The binder covered a stretch of loops and the neighbouring strands on its target, a cupin 2 conserved barrel domain-containing protein. The loops carried aromatic, proline and acidic residues, while the strands added arginines and nonpolar side chains. The binder, an 81-residue miniprotein, met this surface with two helices and a C-terminal loop. All structures and binding effects here were predicted by computer, not measured at the bench.

Target sequence: MKVTRLFEDGNGQSHFEDVDIPLSDTEDIGRLSSVLQATGVIFRKTEGDYDFDWHPAPSRRLIVMLDGSVEITAGDGETRIFNTGDIVLAEDTQGRGHRSRAVDGKPRKSLFILLD

Starting binder, the first baseline: QRRRLTRDERRALAYERKMMREWRKIRRAARRLRRGDGSAAAELARYKETFQKYMDEFLKVYRRLKRRGDNRFRGWYDYTD

The predicted pose of the binder on its target:
Amino acid sequence: MKVTRLFEDGNGQSHFEDVDIPLSDTEDIGRLSSVLQATGVIFRKTEGDYDFDWHPAPSRRLIVMLDGSVEITAGDGETRIFNTGDIVLAEDTQGRGHRSRAVDGKPRKSLFILLD
Amino acid sequence: QRRRLTRDERRALAYERKMMREWRKIRRAARRLRRGDGSAAAELARYKETFQKYMDEFLKVYRRLKRRGDNRFRGWYDYTD
């Protein structure tokens, strides 16, 4: 099950990496990951004029796109657009971080799952 | 149940208030620039610079709070992406 990692290298520069969450067969109920411990959940609506210049992720978290899109630029300069259904694991908490902004002037809805 | 804020928590909130003031100015200047007011470009650059200075100071305190395992502190920054 695919998730996009936003992680830091040894120099504090962030990068994207596509990763698969391992799923194990559980014959009665499907293919499941191990349990991920979470410390909180945040429901968020973000305005279409949101444009946040370079900043680290506040804490290690999953960002689940529920509606709309977000554009994220990593420290290495790579830019990606994440649409409804996409999941980002944000781990760039110590270095320069990333930039994030609304797409096409439109609002979005997301879920933050706090992992630390 | 209300608890007393620590010194570091008070400092973090103080810097966040400064960041939030600059954030409002940035949004206003960005709207003006999108509407064709070219004079907003220099203002936008200055507000972003000031915001970054406050954020640098905020992050020093914020990271100290997180290293201590204090997950009770949540401010404006915790809700950004």

## Mutant 1: M55L

The binder's M55, in helix 2, lay against target F52 and H55. With M55L, predicted affinity was essentially unchanged. Leucine reached only H55, and binder Y62 stopped packing on target P58, but binder K48 gained a salt bridge to target D51. Gains and losses may have cancelled, and the baseline stayed.

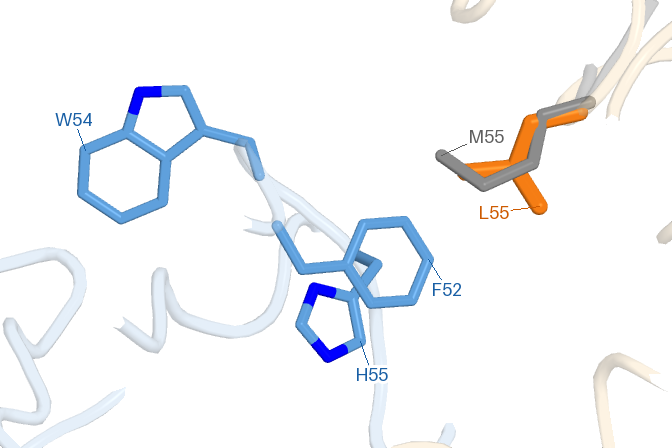
M55L near target F52, W54 and H55, with the old side chain gray, the new one orange and target residues blue. Each close-up shows one of several predicted models, with close polar atoms joined by dashes; the text follows the consensus of the predictions, so the two can differ.

## Mutant 2: R74Y

In the binder's loop, R74 only grazed target T39 and L114. R74Y left the modelled interaction about the same. Tyrosine settled against L114, while binder R31 lost its salt bridge to target D49. The new contact brought no net benefit, and the swap was dropped.

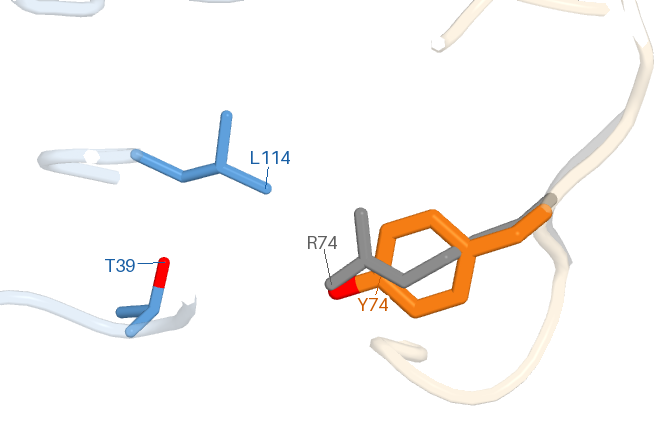
R74Y beside target T39 and L114.

## Mutant 3: M55F

M55F replaced the methionine resting on target F52 and H55. This mutant was expected to be a stronger binder and became the baseline. Phenylalanine kept those partners and added target P56, probably because a broad ring suits this aromatic and proline surface. Binder R27 and R31 also packed against target D49, although binder Y62 lost its hold on target P58.

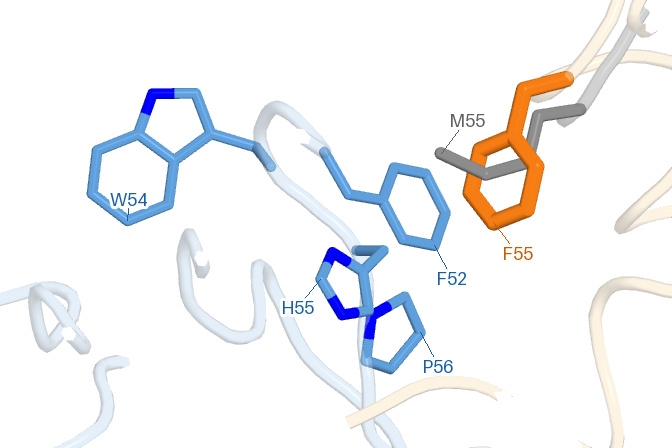
M55F with target F52, W54, H55 and P56.

## Mutant 4: Y62N

Binder Y62, in helix 2, now only brushed target P58. The modelled interaction got weaker with Y62N. Asparagine found no lasting partner, and binder R63 lost its hydrogen bond to the backbone of target T93 and its packing on Q94. Tyrosine may have supported this part of the binder.

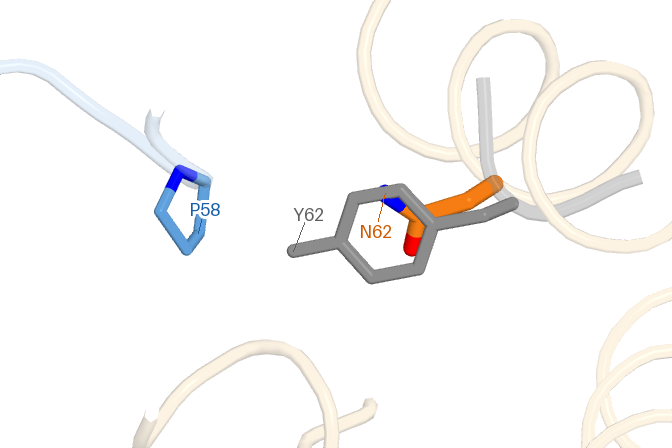
Y62N near target P58.

## Mutant 5: F51M

The binder's F51, in helix 2, leaned on target F52. Predicted affinity was much higher with F51M, which joined M55F in the baseline. Methionine still touched F52, while binder R34 gained a hydrogen bond to the backbone of target G48 and binder K48 packed on target D51. Binder T80 lost a backbone hydrogen bond to target R61. A flexible side chain may have let the helices seat better, though the contacts only partly explained so large a gain.

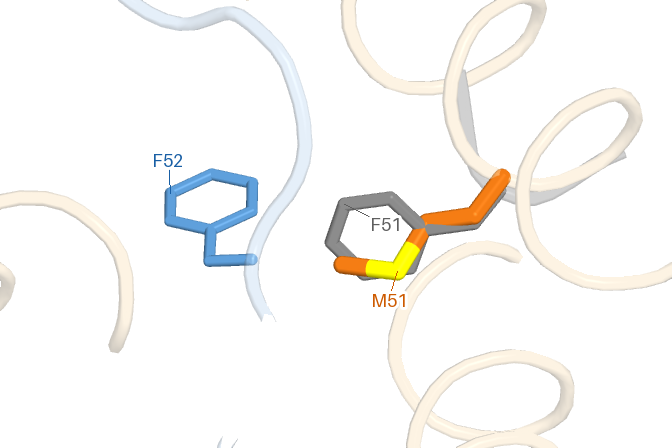
F51M against target F52.

## Mutant 6: D78Q

Binder loop residue D78 hydrogen-bonded through its backbone to target R61. D78Q was expected to be a far weaker binder. That bond survived, but binder R34 lost contact with target G48 and G105, and binder R31 stopped packing on target D49. Removing a negative charge near the target's arginines may have mattered, but the local contacts gave no explanation.

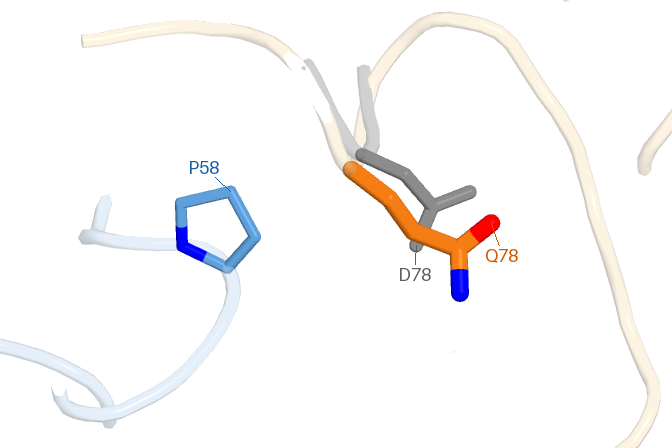
D78Q with target P58.

## Mutant 7: W76M

W76, also in the binder's loop, rested on target F52. With W76M, the modelled interaction got much weaker. Methionine made no persistent contact, and the binder's helices lost contacts with target G48, D49 and D51. Reaching F52 from here probably required the large indole ring.

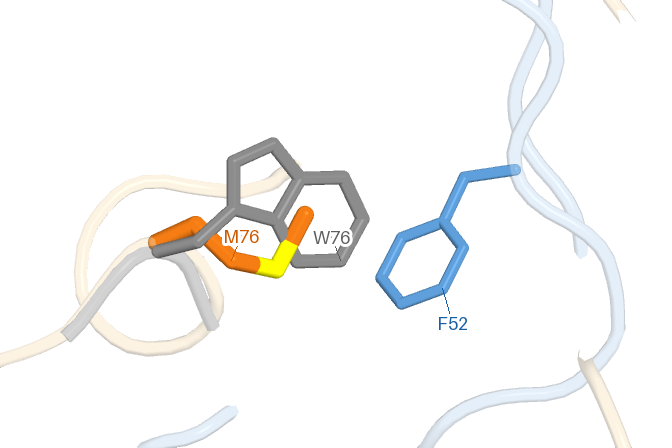
W76M near target F52.

## Mutant 8: R27L

In helix 1, binder R27 packed on target D49 and formed a salt bridge with it. R27L gave much lower predicted affinity. Leucine kept the packing but had no charge to pair with the aspartate, the likely cause. Binder R31 also stopped packing on D49, and binder R34 lost its bond to target G48.

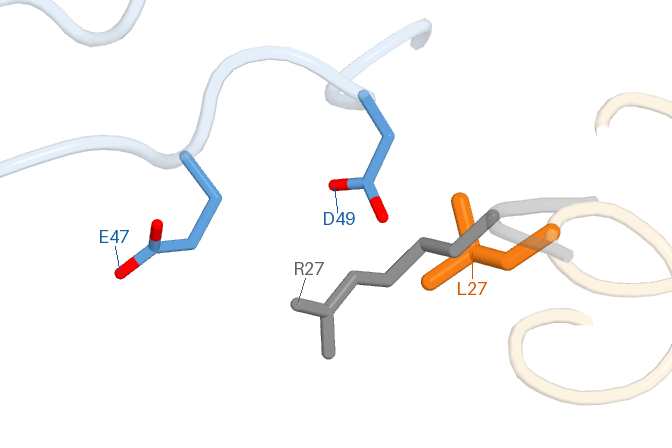
R27L beside target E47 and D49.

## Mutant 9: R27Y

R27Y put an aromatic ring in place of the same arginine, the partner of target D49. The result was expected to be a much weaker binder. Tyrosine lay against D49 without a salt bridge, and binder R31 lost its own bridge too. Bulk apparently could not stand in for charge.

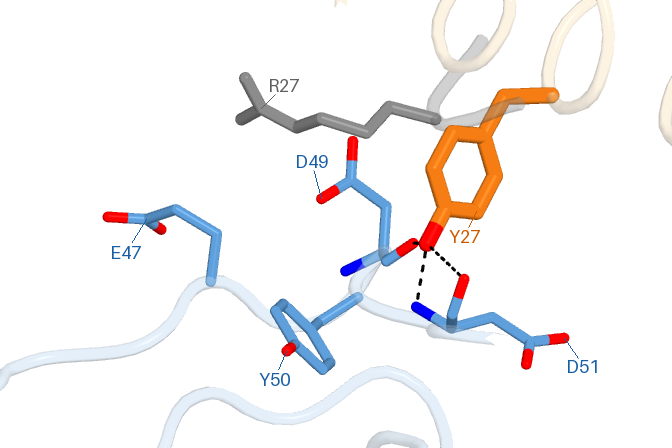
R27Y with target E47, D49, Y50 and D51.

## Mutant 10: R31K

Binder R31, one helical turn along, also packed on target D49 and paired with its charge. Predicted affinity fell sharply with R31K. Lysine remained positive but held no stable contact, and binder R34 lost its bond to target G48. Arginine's longer reach and flat guanidinium group probably mattered.

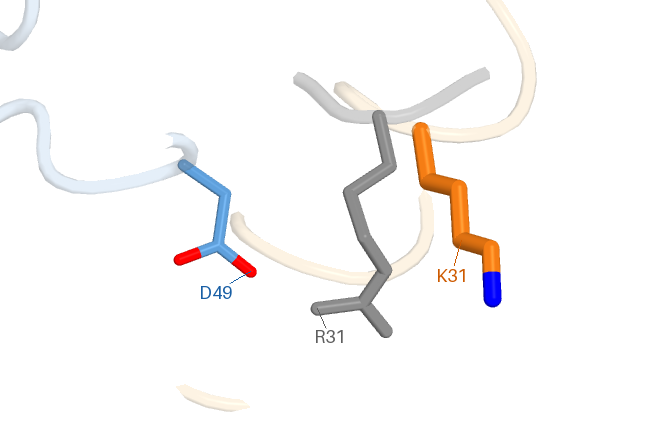
R31K near target D49.

## Mutant 11: F55D

The binder's F55 covered target F52, H55 and P56. F55D made the modelled interaction far weaker. The binder could no longer be placed reliably, so new contacts could not be read. Burying a carboxylate where methionine, leucine and phenylalanine had all fitted was probably too costly.

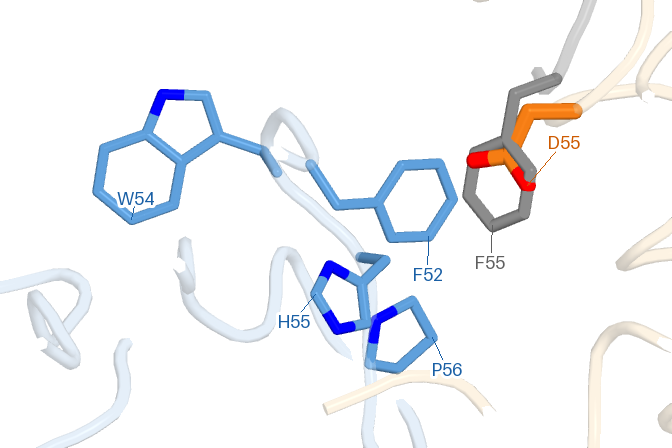
F55D with target F52, W54, H55 and P56.

## Mutant 12: Y79K

Y79, in the binder's loop, packed on target I42 and hydrogen-bonded through its backbone to target R44. For Y79K, predicted affinity was far lower. The backbone bond remained, but the packing vanished. A charged side chain likely made a poor cover for isoleucine, especially near the target's arginines.

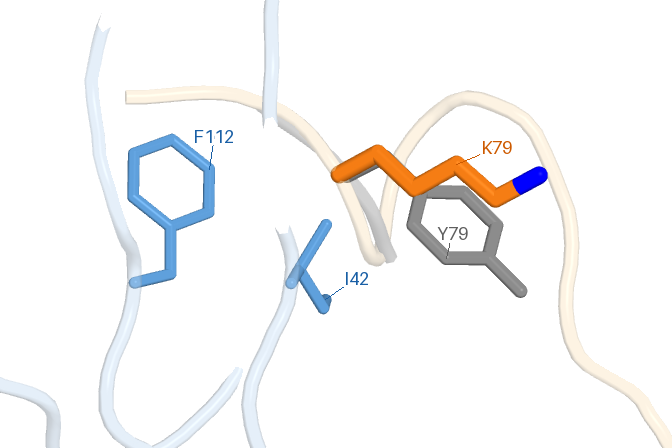
Y79K near target I42 and F112.

## Mutant 13: Y62K

Y62K replaced the binder tyrosine that skimmed target P58. This mutant was expected to be a far weaker binder. Like asparagine, lysine had no regular target partner, and binder R34 lost its bond to target G48. Both swaps suggested a structural role for the ring that its slight target contact did not reveal.

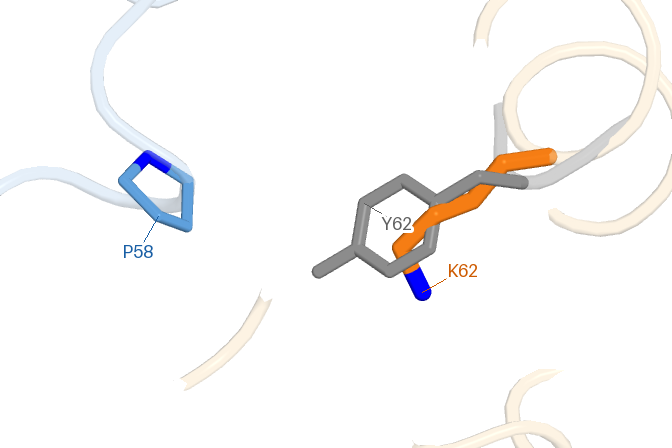
Y62K near target P58.

## Mutant 14: Y77D

Binder loop residue Y77 spread across target F52, H55, P56 and P58 and hydrogen-bonded to the P56 backbone. The modelled interaction got much weaker with Y77D. No trustworthy bound arrangement emerged. A short, charged aspartate presumably could neither cover those rings nor reach the backbone.

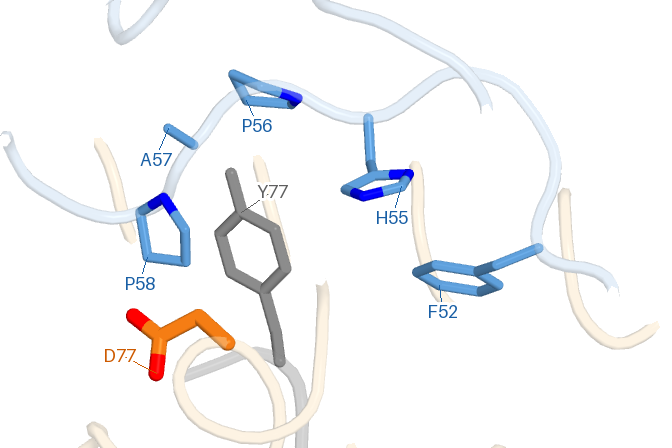
Y77D with target F52, H55, P56, A57 and P58.

## Mutant 15: R27H

R27H exchanged the binder arginine paired with target D49 for histidine. Predicted affinity was much lower. Histidine packed on D49 and hydrogen-bonded to its side chain and backbone, while binder R31 stopped packing there. Histidine is mostly uncharged at neutral pH, and as with leucine and tyrosine, the missing salt bridge was the likely cause.

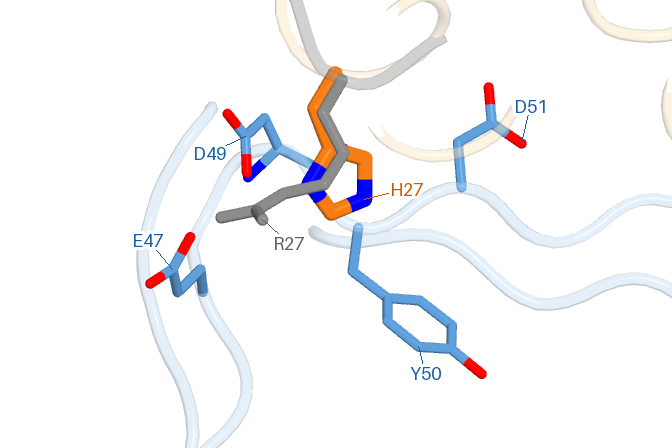
R27H beside target E47, D49, Y50 and D51.

## Mutant 16: R31M

R31M replaced the other binder arginine that packed on and bridged to target D49. The mutant was expected to be a weaker binder, though by less than R31K. Methionine kept the packing without the salt bridge, whereas lysine had kept neither. Both interactions therefore seemed to contribute.

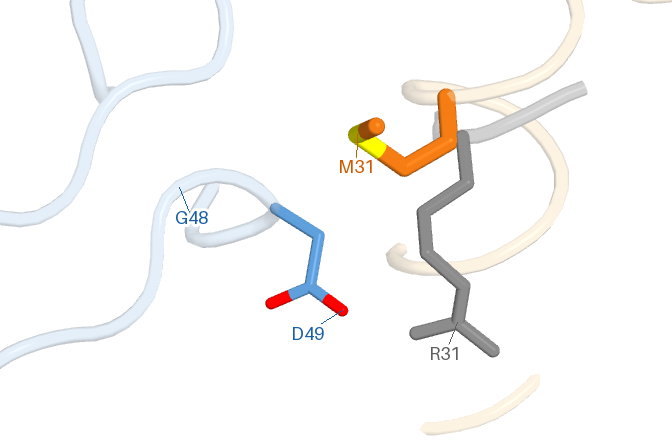
R31M with target G48 and D49.

## Mutant 17: Q52Y

The binder's Q52, in helix 2, hydrogen-bonded to the backbone of target W54. With Q52Y, the modelled interaction got far weaker. Tyrosine packed on target F52 and D53 and bonded to the D53 backbone instead, but binder R31 and R34 lost contacts with target G48, D49 and G105. The bulky ring may have shifted the binder at the expense of helix 1.

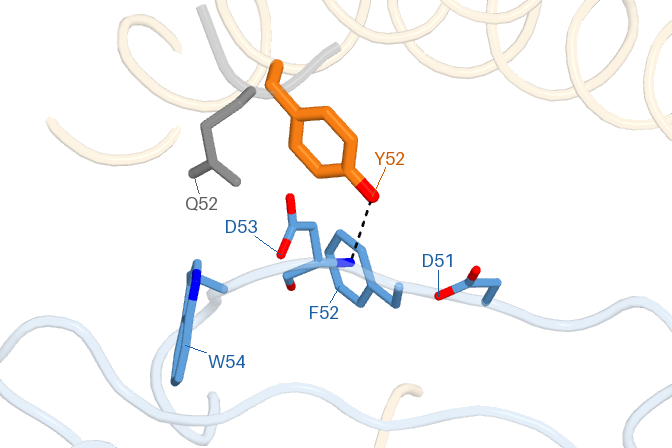
Q52Y among target D51, F52, D53 and W54.

## What the predictions favored

The best design carried M55F and F51M. Its predicted affinity was much higher than that of the starting binder, and its interface was modelled with confidence.

Final binder: QRRRLTRDERRALAYERKMMREWRKIRRAARRLRRGDGSAAAELARYKETMQKYFDEFLKVYRRLKRRGDNRFRGWYDYTD

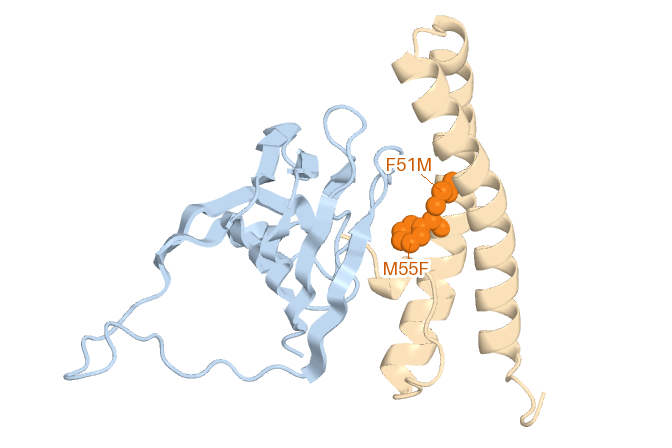
The final complex, with the target pale blue, the binder pale orange and the changed side chains at binder positions 51 and 55 as orange spheres.

The predictions favored nonpolar cover for the target's F52, H55, P56 and P58: phenylalanine at binder position 55, tryptophan at 76, tyrosine at 77 and flexible methionine at 51. Target D49 was best served by arginines at binder positions 27 and 31, and target I42 by the binder's Y79. Binder Q52, Y62 and D78 were better left alone. The binder's D81 formed salt bridges with target R44 and R108, but no swap tested its importance.

The changes to avoid, by these predictions, were charges at binder positions 55, 77 and 79, a smaller side chain at 76, extra bulk at 52, and replacement of either arginine facing target D49, even with lysine at 31.